Mutations in a minibinder against a Chitinophaga ECF sigma factor

The target is an ECF-subfamily RNA polymerase sigma-70 factor from Chitinophaga: MAGDDRNNVNELLLQTAEGDVHAFTSLFDIFWPGVYAHILSFLKQAALSEEVSQDIFVSLWNNRARLASVKDFKSYLFIITRNRIFSELRKKQELMDESALEHLREPGSQPDEQLKYKEFFNQVMDAIEQLPPRKKEVFKLSRLENLSRKEIAERTGLTYGTVNQYLIDATVLIRTRLQAIAGKELMVLLVFILEGPVKNFF

The starting binder is an 85-residue, three-helix protein: DRDRDRDRDRDRERAMLFFNVVSDLFGEELLELLRSGSPREPIEALVEAYRPILRFIEEMAGKDPRLRALVRANIAYQQEFLRSL

Computed backbone of the complex, before any changes:
Amino acid sequence: MAGDDRNNVNELLLQTAEGDVHAFTSLFDIFWPGVYAHILSFLKQAALSEEVSQDIFVSLWNNRARLASVKDFKSYLFIITRNRIFSELRKKQELMDESALEHLREPGSQPDEQLKYKEFFNQVMDAIEQLPPRKKEVFKLSRLENLSRKEIAERTGLTYGTVNQYLIDATVLIRTRLQAIAGKELMVLLVFILEGPVKNFF
Amino acid sequence: DRDRDRDRDRDRERAMLFFNVVSDLFGEELLELLRSGSPREPIEALVEAYRPILRFIEEMAGKDPRLRALVRANIAYQQEFLRSL
């Protein structure tokens, strides 16, 4: 029964989080065929799809402690799979033809939704610009130019420890500012659609 | 011409900074949503907000058919995921 299967999966998640390899093997056996088939339907290449599927399960094992708090593993797994599929499609520089998307149902839109995204964008940019100058410099090198902490230290003349502390401080200042202003649901929606393929487009 | 190109480059930099900051700061909130609740309602809200989100992305980053296609593909994936539930 569906309820019994979900409870059994939840038990396997808890056991896997504690390092039980047999529980993880059971999760693998249950979910791998669906993950592989889903990936294959998008990537079209059996060898690549197998590799990507294996990488997903390796990542699940490496982060197994987090599995103890997952309440809907099927949904969690499908979101992870989505991110990997679109990452691979971007690597192959494949864009879906707009004509292939014509069956896509176009949901309605509401005008005031557009204004709140623009207002939030401005608030994010303002929060960054309000950082103290050296922390702002380090933060932009990290987030705009994607430099490692070592590369930032070399560029700025700061120690690795100072760069690390500046990034922590800047992140805390910006997070605190934005959480006071914006709703959690808006943040999650933006992260959800922007994560992976869209972000990496830049 | 040069001024327009410089303005587009600055707009792309601001968009990239925004995306990286939002992703890094609120990615844990996404993971918590996935762990502690059903993603159905947030995904339905995302699908319903498709046009204002796409318009917002195009305002920030400029209109680009590849970016538009990636956003539409993401929404199509979410609609298929909802049907699989």

The site is broad and largely helical. In the starting model, binder helix 1 runs along target F121, M125 and R143, helix 2 lies against target Y117 and I193, and helix 3 reaches target F78, R82 and L104. Every structure and effect described here is a prediction, with no binding measurements behind it. Each round mutates the baseline, meaning the best design so far.

Round 1 tests N20A+A49F, and the predicted binding outlook is positive. A49 only grazes target Y117, whereas the larger phenylalanine rests on target L189, a suitably nonpolar partner. A20 stays against target R143 but loses the asparagine's hydrogen bond to its backbone. The binder also shifts, and neither mutation can take sole credit. Both enter the baseline.

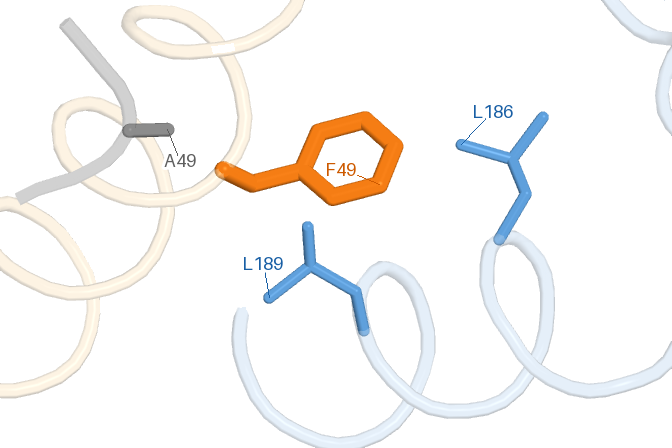
A49F near target L186 and L189, with the old binder overlaid on the new pose (old side chain gray, new orange, target residues blue). The close-ups each come from a single predicted structure, whose polar contacts are dashed; the discussion ignores those that don't recur across predictions.

In round 2, L17I+A20P is predicted to reduce affinity sharply. In the baseline, L17 contacts target K140 and L144, and A20 contacts target R143; the variant has no reliable pose. Proline may disrupt helix 1, though the branched isoleucine could also contribute. Neither is kept.

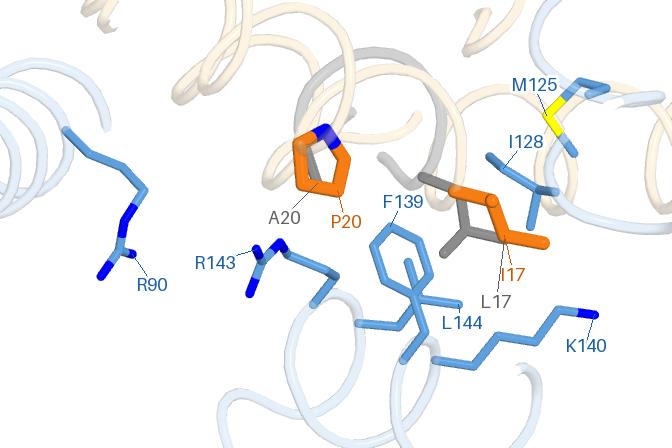
L17I+A20P, with target residues including K140, R143 and L144.

Round 3 brings E32N+Y77R, expected to bind more poorly than the baseline. Position 32 has no stable target contact in either form. Y77 sits among target F42, F78, R82 and F86, but arginine holds none of these contacts, and the binder shifts. A positive charge probably suits this aromatic pocket poorly, given the arginine already there. The pair is dropped.

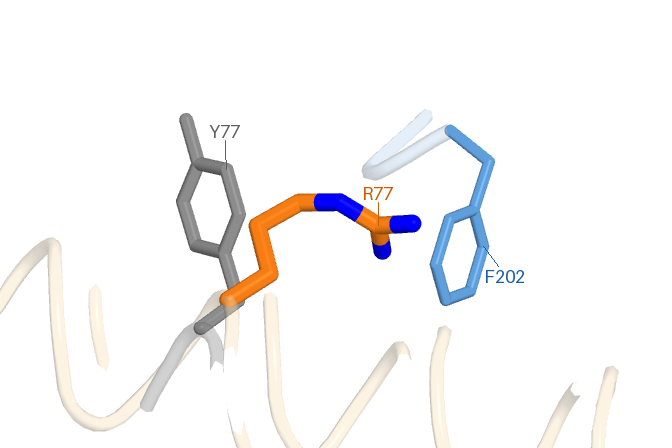
Y77R and target F202, with the old binder overlaid on the new pose.

For I75R, in round 4, the modelled binding outlook is positive. Isoleucine simply leans on target L104, while arginine hydrogen-bonds to that residue's backbone and forms a salt bridge with target E106. These polar links plausibly explain the gain, although the pose also adjusts and binder S23 gains a hydrogen bond to target R82. R75 is carried forward.

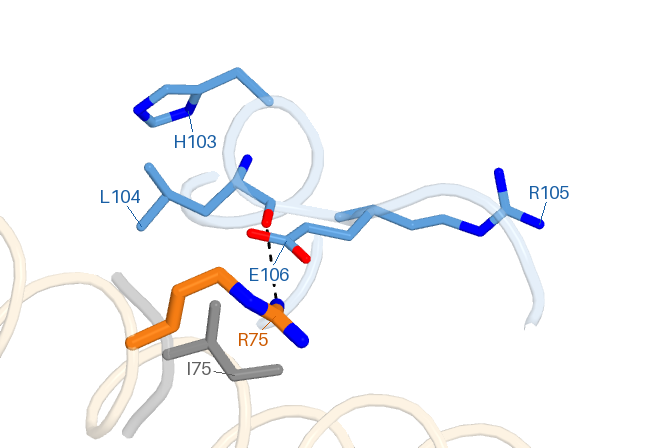
I75R beside target H103, L104, R105 and E106.

In round 5, R51E+E80S is computed to lower affinity greatly, and is discarded. The variant cannot be placed with confidence. Baseline E80 hydrogen-bonds to target H38 and touches target F78, which serine may be too short to reach. R51 only brushes target E106, but a glutamate there could be repelled.

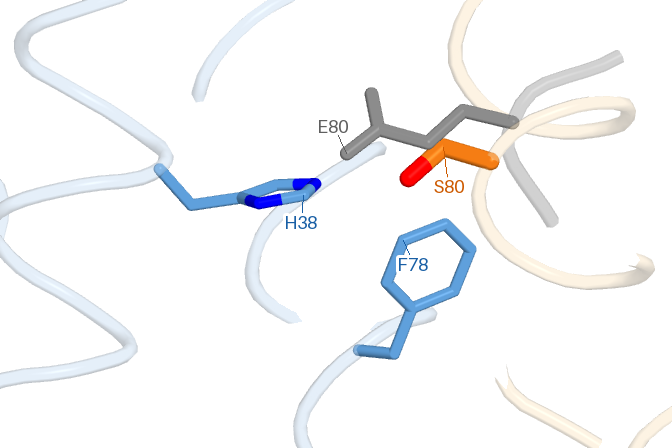
E80S beside target H38 and F78.

Round 6 gives L70V+E80V, a much poorer predicted binder than the baseline. V70 keeps the leucine's contact with target L89 and adds target F86 and R90. V80 stays on target F78 but cannot hydrogen-bond to target H38, and helix 1 loses contacts too. Valine's weak preference for helices may matter, since the local contacts hardly explain so large a drop. The baseline stands.

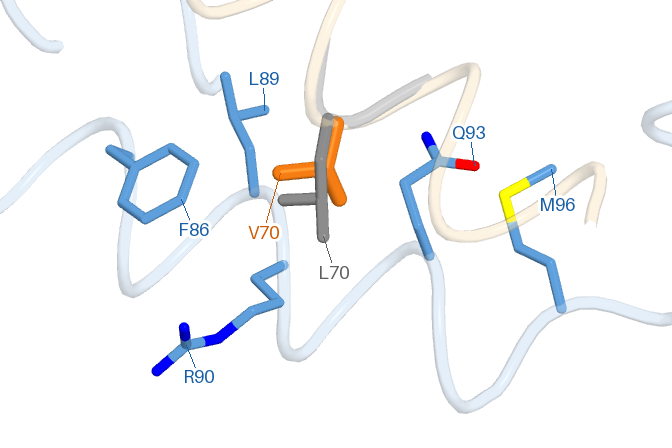
L70V, with target residues including F86, L89 and R90.

Round 7 tests A45S+R66F, and the computed binding outlook is positive. Neither residue at position 45 engages the target steadily. Binder R66 hydrogen-bonds to the backbone of target L89, R90 and K92; phenylalanine instead lies along the target loop at Q93, E94 and L95. Covering this loop may help, as may a new hydrogen bond from binder Y50 to target R82. Both mutations are kept.

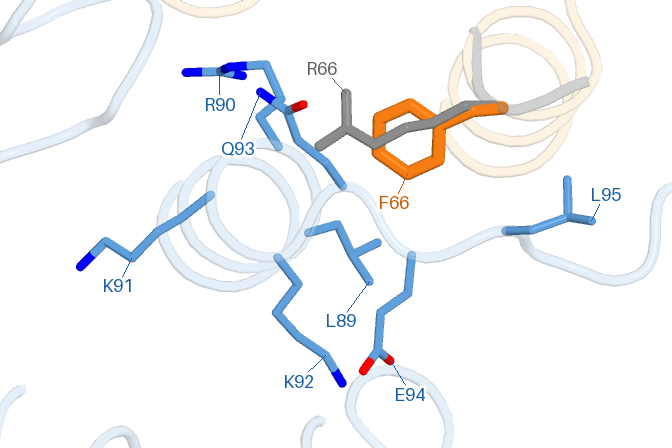
R66F beside the target stretch from L89 to L95.

In round 8, A20S+F66Y is predicted to weaken affinity severely, and is set aside. Baseline A20 touches target R90 and F66 covers the target loop, but no dependable pose emerges for the variant. Each mutation adds a hydroxyl that could be costly to bury, though the contacts do not reveal the cause.

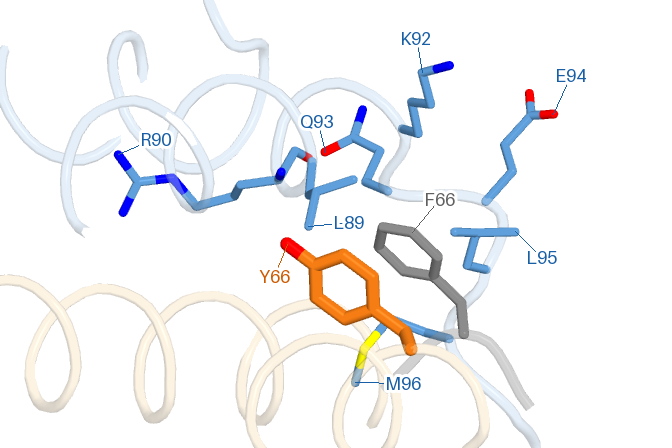
F66Y, with target residues including Q93, E94 and L95.

Round 9 brings P52G+Q78M, expected to bind better than the baseline. Glycine retains only a trace of the proline's contact with target Y117. Q78 has no stable partner, whereas methionine reaches target I79 and R82, where its flexible, nonpolar chain may fill unused space. Binder F49 also gains contact with target Y117. The two mutations join the baseline with their effects unseparated.

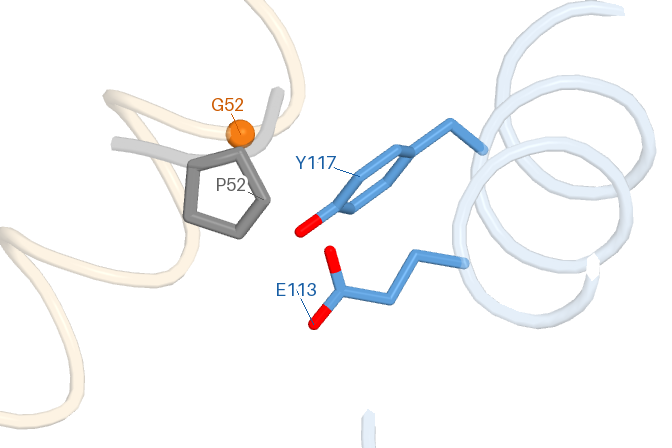
P52G beside target E113 and Y117.

For A20N+A73L, in round 10, the predicted binding outlook is positive. The restored asparagine keeps the alanine's contact with target R90 and recovers the hydrogen bond to the backbone of target R143. L73 retains target F86 and M96 and extends to target L101, suggesting a fuller fit to this hydrophobic patch. Either could account for the gain, and both are carried forward.

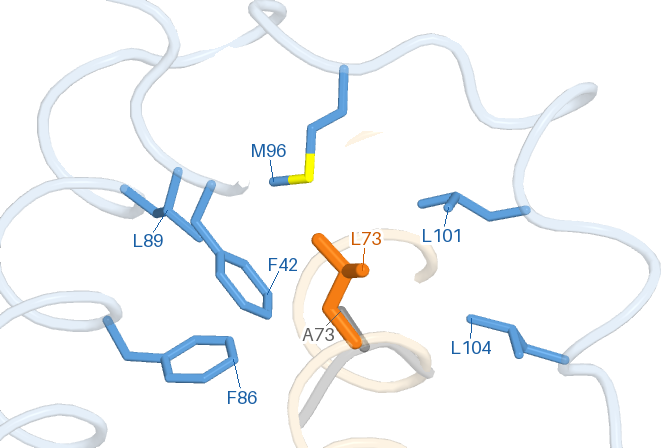
A73L, with target residues including F86, M96 and L101.

In round 11, L46R+F56I is modelled as strongly affinity-reducing. L46 rests on target I193, while arginine finds no lasting partner. F56 spans target Y117, K118 and F121; isoleucine gives up the last of these and touches target Q114 instead. Both changes remove hydrophobic contact from helix 2, a likely reason for the loss. Neither is retained.

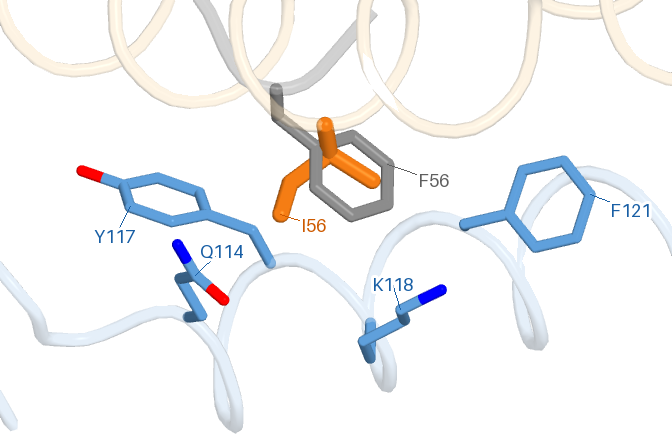
F56I beside target Q114, Y117, K118 and F121.

Round 12 gives P65I+N74D, predicted to bind far more poorly than the baseline. Isoleucine loses the proline's contact with target E98. N74 hydrogen-bonds to target R82 and touches target F86, whereas aspartate forms a salt bridge with that arginine and touches target F78. The binder adopts a different pose, so the new charge pair says little on its own. The baseline is unchanged.

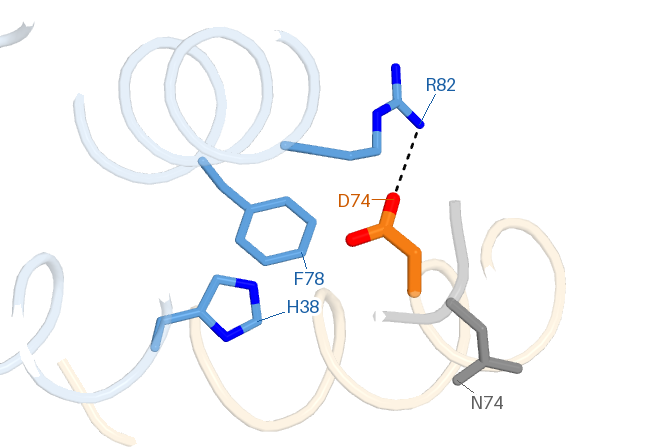
N74D near target H38, F78 and R82, with the old binder overlaid on the new pose.

Round 13 tests S36L, and the computed binding outlook is neutral. Serine and leucine both merely skim target S69, so the added hydrophobic bulk seems to find little to cover. The baseline keeps S36.

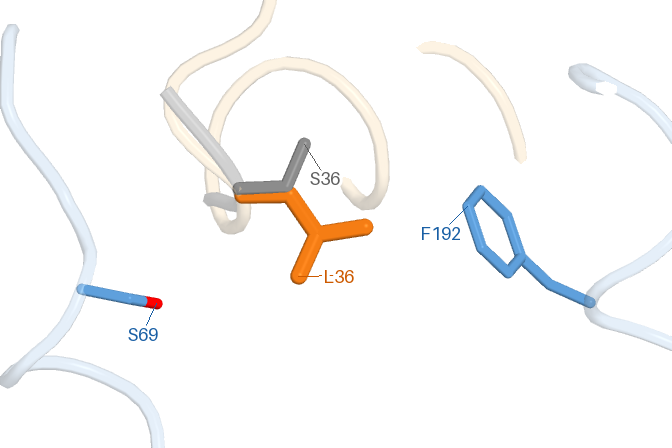
S36L with target S69 and F192.

In round 14, F66L is predicted to be affinity-neutral. F66 now lies against target R90, Q93, E94 and M96, while leucine makes only glancing contact with target Q93 and M96. The ring's broader coverage therefore appears dispensable in this setting, but F66 stays.

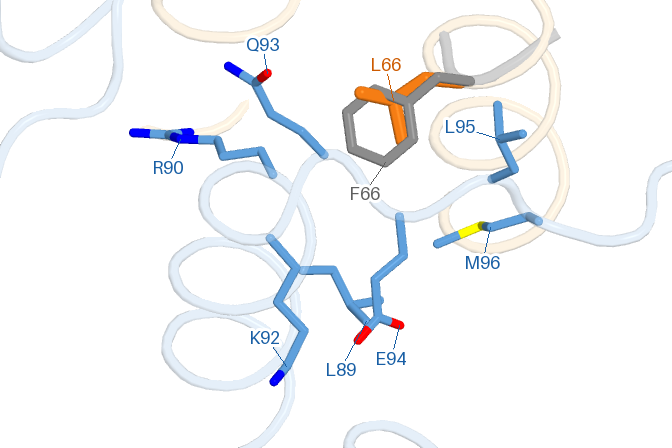
F66L, with target residues including R90, Q93, E94 and M96.

Round 15 brings E29R+F49Y, expected to bind on par with the baseline. Position 29 moves from target I193 to F192. F49 contacts target Y117, L189, L190 and I193, whereas tyrosine contacts target L189 and F192. Both positions remain on the same hydrophobic face, which may explain the tolerance. Neither mutation is adopted.

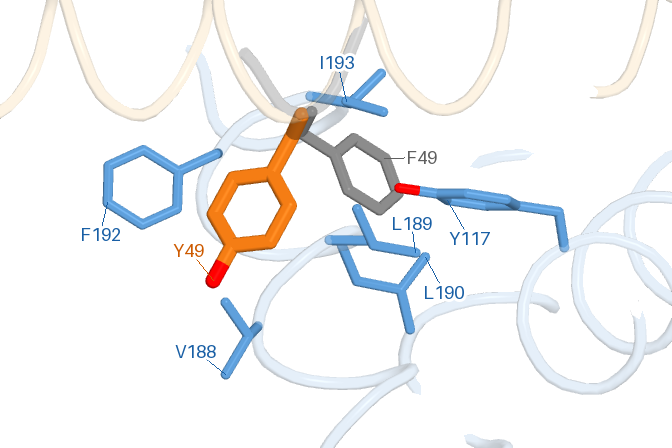
F49Y, with target residues including Y117, L189, F192 and I193.

For F56W+N74D, in round 16, the modelled binding outlook is neutral, and the baseline holds. Tryptophan preserves the phenylalanine's contacts and adds a hydrogen bond to the backbone of target Q114. D74 forms a salt bridge with target R82 and stays on target F86. Aspartate is thus tolerated here, which points toward P65I or the combination in round 12, unless W56 is offsetting a cost.

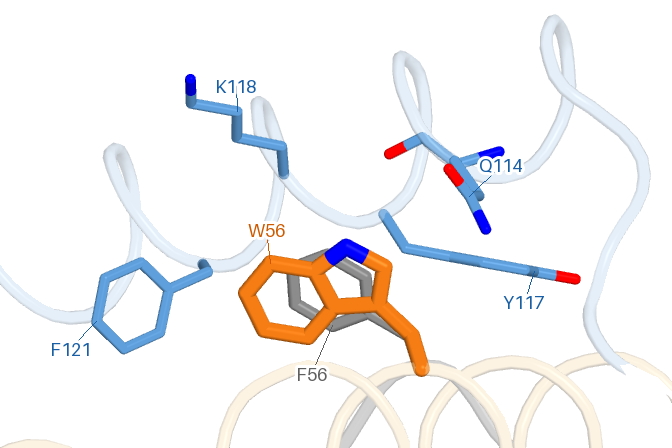
F56W beside target Q114, Y117, K118 and F121.

In round 17, E29N+L70Y is computed to reduce affinity, and is dropped. N29 loses the glutamate's contact with target I193. L70 nestles among target L89, R90 and M96; tyrosine hydrogen-bonds to the backbone of target L89 and E94 but leaves target R90 and M96. The new bonds may not repay the lost packing.

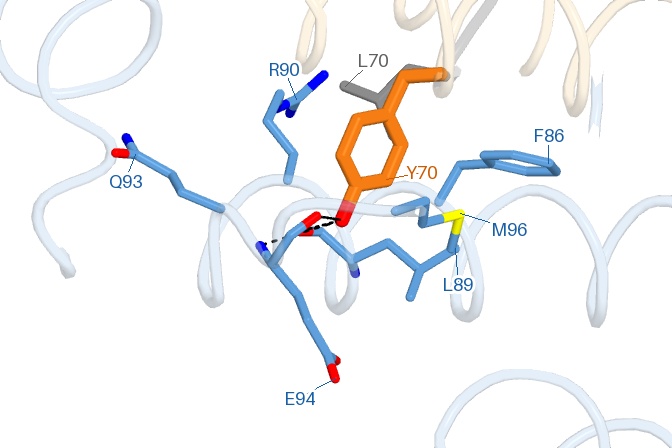
L70Y, with target residues including L89, R90, E94 and M96.

The best design overall is the baseline set in round 10: DRDRDRDRDRDRERAMLFFNVVSDLFGEELLELLRSGSPREPIESLVEFYRGILRFIEEMAGKDPFLRALVRLNRAYMQEFLRSL

It carries A45S+A49F+P52G+R66F+A73L+I75R+Q78M, with position 20 back to asparagine. It is predicted to bind far better than the start, and its interface is modelled with confidence.

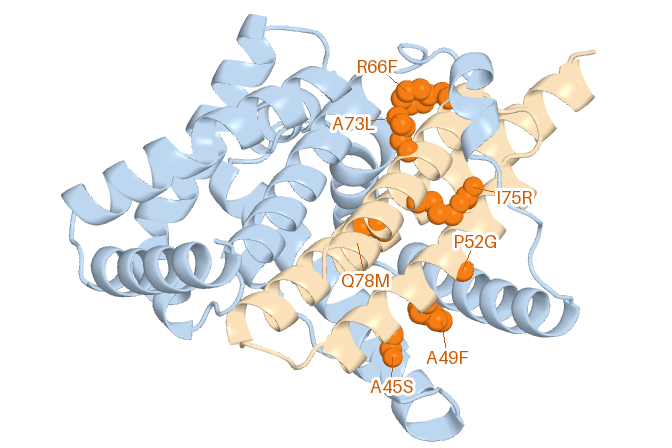
The whole final complex, with the target pale blue, the binder pale orange and side chains that differ from the start as orange spheres.

The predictions favor a binder that covers this target's hydrophobic patches and pairs with the charges around them. On helix 3, they favor aromatic Y77 among target F42, F78 and F86, leucines at 70 and 73 around target M96, and M78 against target I79. R75, paired with target E106, is the only gain traced to a single mutation. Binder position 66 accepts phenylalanine or leucine.

On helix 2, they favor nonpolar L46 on target I193, an aromatic ring at 49 against target L189, and another at 56 reaching target F121. On helix 1, L17 and F18 cover target M125 while N20 and D24 make polar links to target R143, although F18 and D24 are untested.

The predictions disfavor arginine at binder positions 46 and 77, proline within helix 1, valine or tyrosine at 70, and replacement of E80 with serine or valine. The variants containing F56I, R51E, P65I or A20S+F66Y also fare badly. Each of these warnings comes from paired mutations, so blame on any single residue remains an inference.